# Fitting a nanobody to an acidic, helical surface

How do you bind a surface that is both charged and greasy? This site on a nucleotide pyrophosphohydrolase from Roseburia is mostly helical, with aspartates and glutamates set among aliphatic and aromatic side chains. Covering the nonpolar parts also means taking water away from nearby carboxylates, which carries a cost.

The target: MQGKWVNLYNILKNIEEDFLDYQNRKNLLPIREQLNNIQEFAVWFLQKNPLGMDKEAFIQTKKEIIAILQDIVSAIEENDYVLMHDAITYGVMEYLKACNPELVEAE

The starting nanobody: QLQLVESGGGLVQAGGSLRLSCTASGSTYAMGWFRQGPGKEREFVASIIVISGSKYYVDSVKGRFTISRDNAKNTLYLQMNSLKSEDTAVYYCAAAEGSSRRRLDHWGKGTRVTVSS

Structure prediction before any mutation:
């Protein structure tokens, strides 16, 4: 299970590094190909509470994860590449790092 | 409503150090520092994501400034070392309550930092 999330993180990181190219930032197809994996991660996180959050913290985190997923849907519907990359980079990838601490401060 | 209170600004000689603090009244997803120098637009300095501990810096401060957060006190810090005259600015604490839009949309009143030669 943990190797699966590290793999998802690395795939998303490669996609986001290509975002620096102006033409690549408008291409949402690579992220669309990962939507099932992103959804699977979100469901797993919400089912397992892998960070061991107390009830109040977990309720707030559930709201945040739902908001991230809603932004992804909106970005697809509106072809909003800025919103999509923000939701991935500063939402999904941050939760992947939280669950896999070896990804933080890797130098 | 989320409130942010900065402290720690002052007058310091070039090469010196200063530590800024910012206390948030509630939960945050991200906190950061921006600054506005005389006649300039507000610019990003550093930020931290609460859930992961990830830190981000503008290139001009890397190696000199360190952002950190005391989760128990809901307090953000900016340790500023090797200060230069170009660091003179009003420093603003900013926070986001959620990751949506990624905007830091809550702001403190700012704390003034003056670096003299």
């Amino acid at each position: 299970m943990q190797g699966k999330w590290v793999n998802l993180y690395n795939i998303l990181k490669n996609i986001e590094e290509d975002f620096l190219d102006y033409q690549n930032r408008k291409n949402l197809l690579p992220i669309r190909e990962q939507l099932n994996n992103i959804q699977e991660f979100a469901v797993w996180f919400l089912q397992k509470n892998p960070l061991g959050m107390d009830k109040e913290a977990f309720i707030q985190t559930k709201k945040e994860i739902i908001a991230i997923l809603q932004d992804i849907v909106s970005a697809i519907e509106e072809n909003d590449y800025v919103l999509m990359h923000d939701a991935i980079t500063y939402g999904v990838m941050e939760y992947l790092k939280a669950c896999n601490p070896e990804l933080v401060e890797a130098e | 409503q989320l409130q942010l209170v900065e402290s720690g600004g002052g007058l310091v000689q070039a090469g010196g150090s200063l530590r800024l603090s910012c206390t948030a009244s509630g939960s945050t997803y991200a906190m950061g520092w921006f600054r506005q120098g005389p006649g300039k637009e507000r610019e990003f300095v550093a930020s931290i994501i609460v859930i992961s501990g990830s830190k981000y810096y503008v290139d001009s401060v890397k190696g000199r400034f360190t952002i950190s957060r005391d989760n128990a006190k809901n307090t953000l810090y900016l340790q500023m070392n090797s200060l230069k005259s170009e660091d003179t600015a009003v420093y603003y604490c900013a926070a986001a309550e959620g990751s949506s839009r990624r905007r830091l949309d809550h702001w403190g009143k700012g704390t003034r930092v003056t670096v003299s030669s």

Each mutant was made from the best design so far, called the working design. All structures and binding outcomes here were computed, and none was tested experimentally.

## 1. V50R

Binder V50 had no consistent contact with the target. With arginine in its place, predicted binding improved greatly over the starting design.

R50 lay against target Q60, hydrogen-bonded to T61 and formed a salt bridge with E64. Its long, positive side chain probably reached polar partners that valine could not. This became the working design.

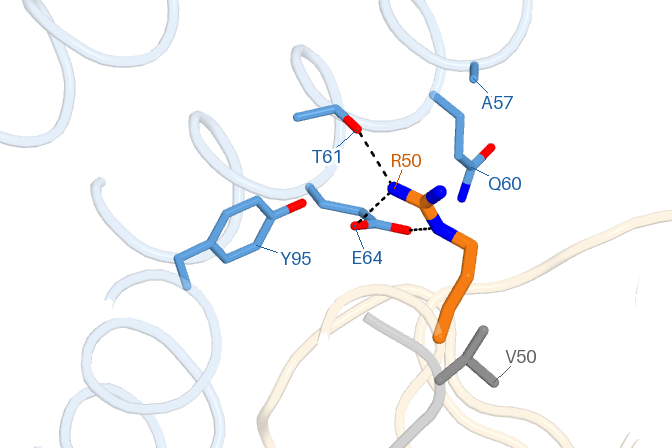
V50R beside target A57, Q60, T61, E64 and Y95, with the old side chain gray, the new one orange and target residues blue. In every panel, a dashed line is a polar contact in that particular model; some don't hold up in repeat predictions, and the text doesn't count them.

## 2. Y29I/S100D/R102K

Binder Y29 touched target E64 and Y90 and hydrogen-bonded to the Y90 backbone. S100 grazed target D71, L83 and D86, while R102 paired with target D80. This mutant was predicted to underperform the working design by a wide margin.

I29 kept only the E64 contact, K102 lost the salt bridge, and D100 sat near target aspartates. Any of these could have hurt, and none was kept.

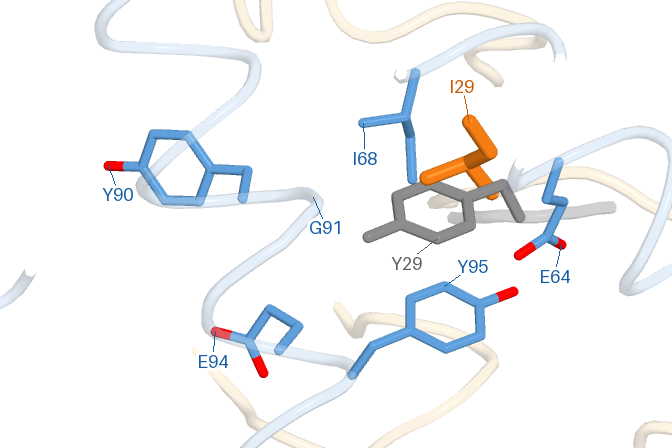
Y29I among target E64, I68, Y90, G91, E94 and Y95.

## 3. I49L

Binder I49 rested against target E94. The I49L mutant showed much poorer predicted binding.

It could not be placed reliably on the target, leaving no new contacts to interpret. Isoleucine's branching close to the backbone may matter here.

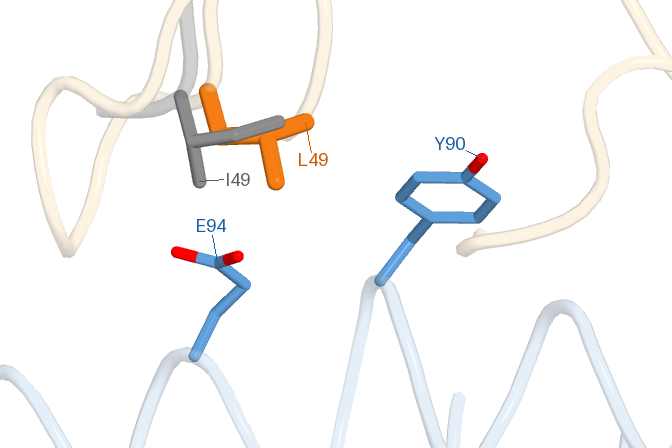
I49L near target Y90 and E94.

## 4. S99P

Binder S99 contacted target Y90. The computed outcome of S99P was a gain in binding.

P99 nestled against target I68, Y90 and G91, although the binder lost Y29's packing against Y90 and R50's hydrogen bond to T61. The compact ring probably suited this nonpolar patch and may have stiffened the loop. S99P joined the working design.

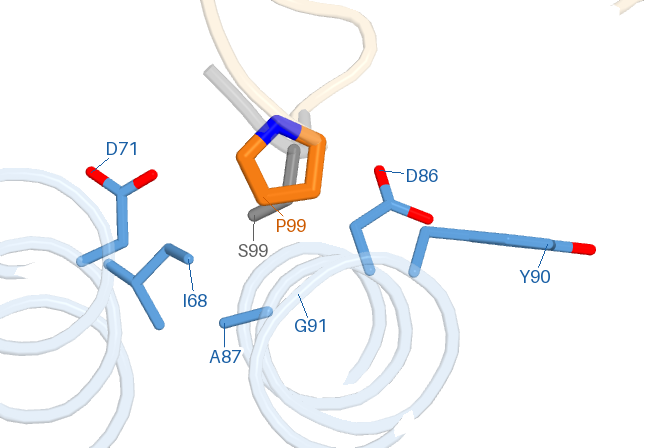
S99P among target I68, D71, D86, A87, Y90 and G91.

## 5. P99I

Isoleucine next replaced that proline, which touched target I68, Y90 and G91. According to the model, P99I sharply lowered affinity.

I99 met target D86 and Y90 but missed I68 and G91, and the backbone hydrogen bond between binder R101 and D86 disappeared. Being nonpolar was apparently insufficient without proline's shape.

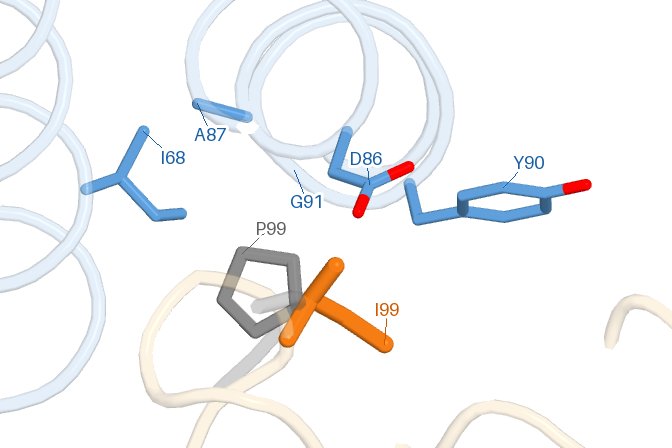
P99I beside target I68, D86, A87, Y90 and G91.

## 6. S54D

Binder S54 hydrogen-bonded to target E94 and K97. After S54D, predicted affinity stayed about level with the working design.

D54 formed a salt bridge with K97 but brought negative charge close to E94. Attraction and repulsion may have cancelled, and serine was retained.

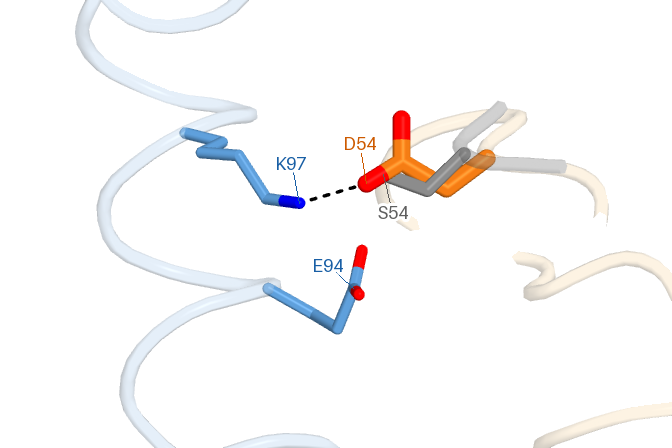
S54D with target E94 and K97.

## 7. S100I

Binder S100 only brushed target D71, L83 and D86. With isoleucine there, modeled binding held steady.

I100 made fuller contact with D71 and L83, but covering a carboxylate may have offset the added packing. The working design was unchanged.

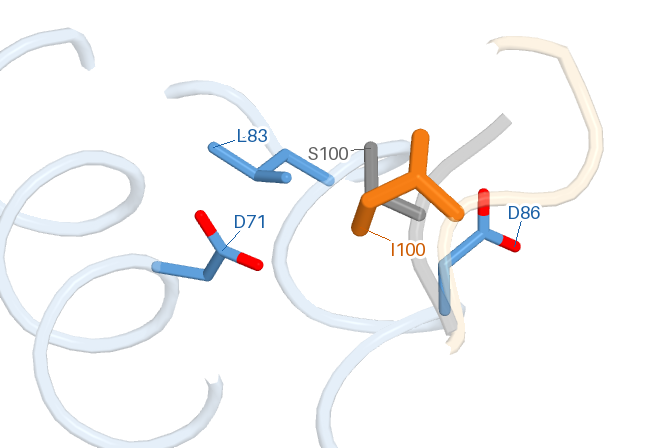
S100I near target D71, L83 and D86.

## 8. T28S/Y29F/R101E

Binder T28 grazed target E64, while Y29 leaned on E64 and hydrogen-bonded to the backbone of target Y90. R101 held target D86 through packing, a salt bridge and a backbone hydrogen bond. The combined mutant was predicted to outperform the working design.

S28 remained peripheral, F29 kept the E64 contact without the hydrogen bond, and E101 hardly reached D86. Elsewhere, binder R50 and S100 gained hydrogen bonds to target T61 and D71, respectively, and R103 settled against target A67. These adjustments may have outweighed the losses, though no single mutation can be credited. All three were carried forward.

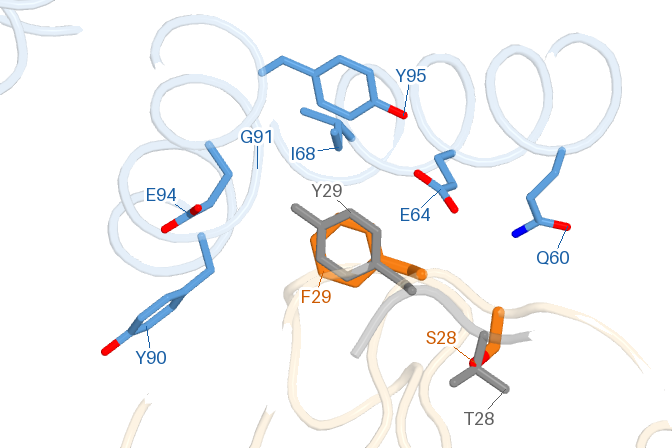
Y29F and T28S with target Q60, E64, I68, Y90, G91, E94 and Y95.

## 9. R50G

Binder R50 engaged target Q60, T61 and E64. The R50G mutant showed far weaker computed binding than the working design.

No dependable bound arrangement emerged. Glycine, like the original valine, offered no charge to pair with E64, consistent with arginine acting as an anchor.

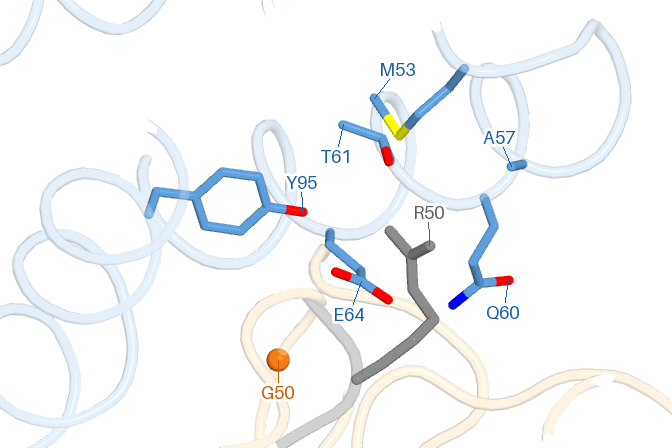
R50G laid onto the earlier design's pose, near target M53, A57, Q60, T61, E64 and Y95.

## 10. F29R

Binder F29 lay against target E64. The predicted result of F29R was a large loss of binding.

R29 still touched E64 and hydrogen-bonded to the backbone of target Y90, but binder P99 lost contact with target D86, Y90 and G91. Arginine seemed to disturb the neighboring packing.

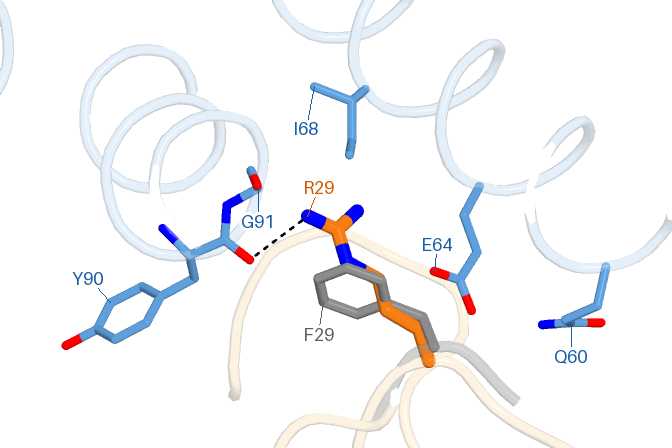
F29R among target Q60, E64, I68, Y90 and G91.

## 11. S28W

Binder S28 skimmed target Q60 and E64. The model indicated that S28W lowered affinity.

W28 still scarcely touched either. Some contacts appeared elsewhere, but binder S100 lost its hydrogen bond to target D71, and R103 its packing against target A67 and D71. The bulky ring may have nudged the interface without adding a grip of its own.

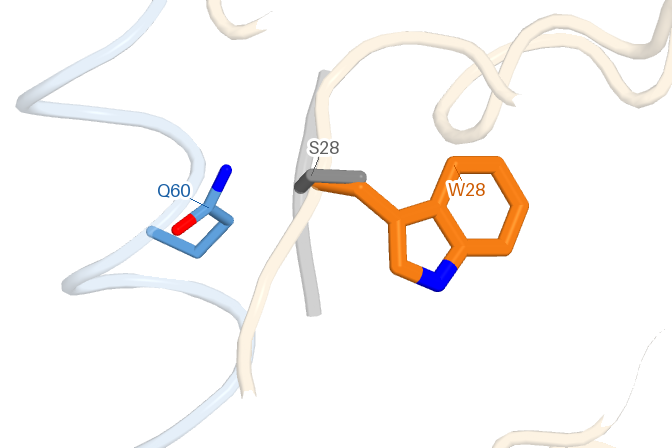
S28W near target Q60.

## 12. S100D/R102L/R103N

Binder S100 hydrogen-bonded to target D71. R102 paired with target E78 and D80 and rested on L83, while R103 formed a salt bridge with target D71 and hydrogen bonds to Q70 and the A67 backbone. With all three replaced, expected affinity fell steeply.

Neither L102 nor N103 held a lasting contact, and D100 touched L83 close to the like-charged target D86. Lost salt bridges and added repulsion plausibly both contributed.

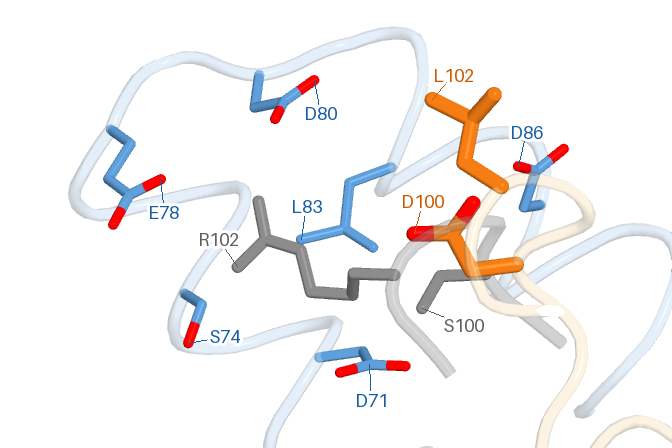
S100D and R102L with target D71, S74, E78, D80, L83 and D86.

## 13. P99Y

In the working design, P99 touched target I68, D86, A87, Y90 and G91. With tyrosine there, predicted binding deteriorated severely.

Y99 kept I68 and A87 but traded the others for target A67 and D71, hydrogen-bonding to the latter. Binder F29 and R50 both lost contacts, suggesting that the larger ring unsettled its surroundings.

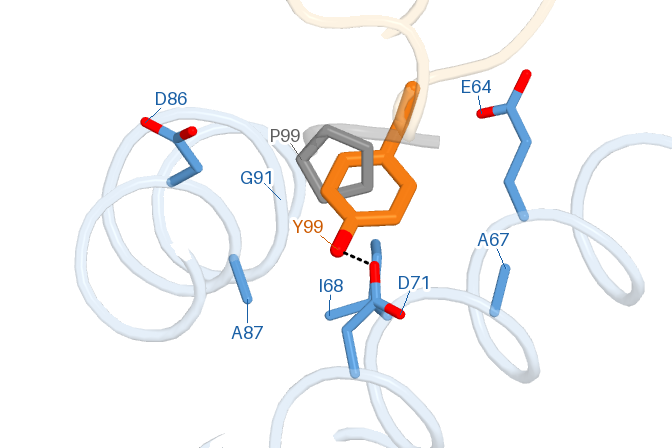
P99Y among target E64, A67, I68, D71, D86, A87 and G91.

## 14. F29K

Lysine replaced binder F29, whose ring rested on target E64. This mutant was predicted to fall far short of the working design.

K29 touched E64 without forming a salt bridge, and binder P99 came away from target I68, Y90 and G91. As with arginine, a flexible cation apparently could not support the nearby packing as an aromatic ring did.

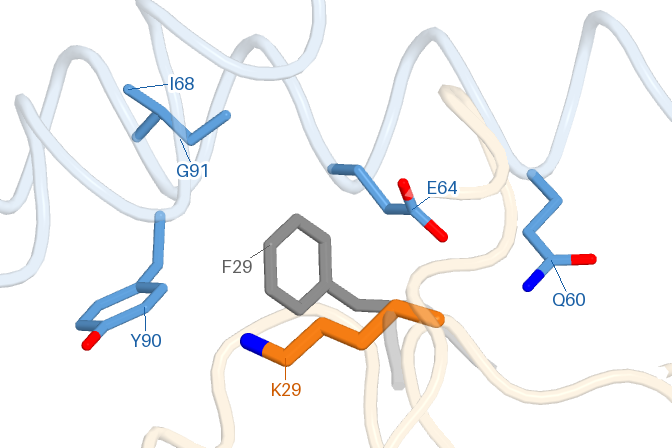
F29K beside target Q60, E64, I68, Y90 and G91.

## 15. I49E

Binder I49 sat against target E94. The I49E mutant showed much poorer modeled binding.

E49 kept that contact but set one carboxylate beside another, and binder S100 and R102 lost interactions. Repulsion probably contributed, although the leucine result suggested that shape also mattered.

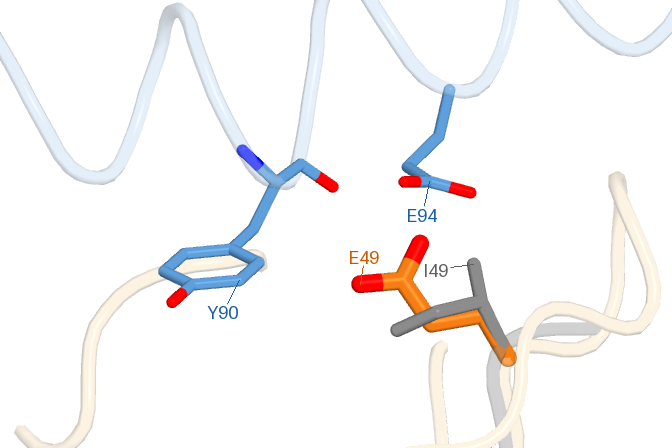
I49E near target Y90 and E94.

## 16. S28K

Binder S28 made only glancing contact with target Q60 and E64. The computed outcome of S28K was a loss of binding.

K28 remained just as peripheral, with no salt bridge to E64. The contacts did not explain the decline.

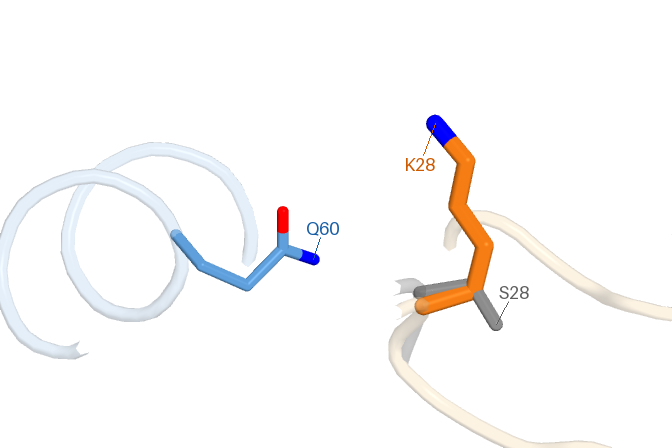
S28K beside target Q60.

## 17. R50N/P99H/R103M

Binder R50 and R103 formed salt bridges with target E64 and D71, respectively, and P99 covered the patch around target I68 and Y90. In the model, replacing all three greatly lowered affinity.

The nanobody shifted, leaving N50 and M103 without stable partners. H99 kept some packing and hydrogen-bonded to D71. Losing the arginines probably hurt, but their effects could not be separated from that of losing proline.

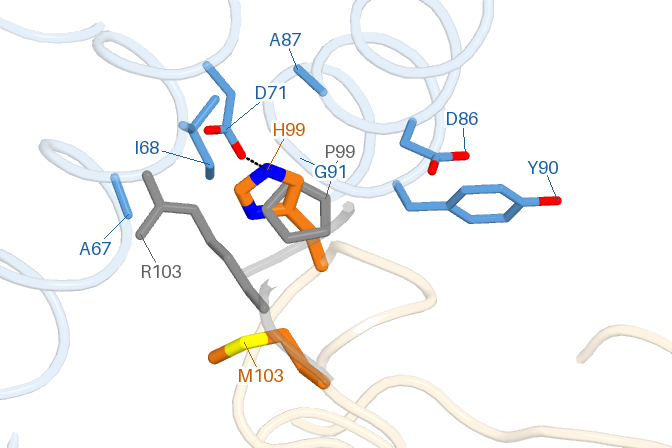
P99H and R103M with target A67, I68, D71, D86, A87, Y90 and G91.

## 18. I51L

Binder I51 fitted against target L51, E94, Y95 and A98. After I51L, predicted affinity dropped far below that of the working design.

The new leucine kept all of these contacts except E94. A preference for isoleucine's shape is plausible, though this small difference does not fully explain so large a drop.

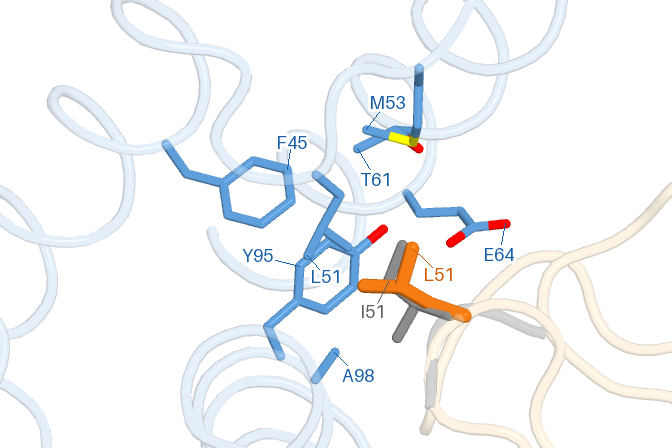
Binder I51L among target F45, L51, M53, T61, E64, Y95 and A98.

## What this target wants

The best design combined T28S/Y29F/V50R/S99P/R101E. Its interface was modeled with confidence, and its predicted binding was far better than that of the starting nanobody.

The final sequence: QLQLVESGGGLVQAGGSLRLSCTASGSSFAMGWFRQGPGKEREFVASIIRISGSKYYVDSVKGRFTISRDNAKNTLYLQMNSLKSEDTAVYYCAAAEGPSERRLDHWGKGTRVTVSS

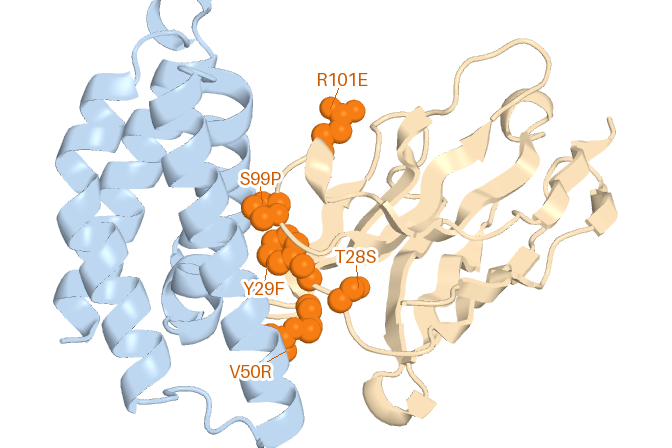
The final complex, with the target pale blue, the binder pale orange and side chains that differ from the start as orange spheres.

The predictions favored arginines placed where they could reach carboxylates. Binder R50, paired with target E64, was the clearest case. R102 at target E78 and D80 and R103 at target D71 also appeared valuable, though they were changed only in combinations.

Elsewhere, the predictions favored particular shapes on the binder: proline at 99 against the target's I68, A87, Y90 and G91 patch, an aromatic ring at 29, and isoleucines at 49 and 51. Binder S52, S54 and Y56 supplied hydrogen bonds to target E94. Position 54 tolerated aspartate and position 100 isoleucine, neither with a predicted gain.

The modeled losses argued against long or bulky residues at binder position 28, cations at 29, larger side chains at 99 and an acid at 49. Even on this acidic surface, added positive charge was not enough by itself, and leucine was no safe substitute for isoleucine.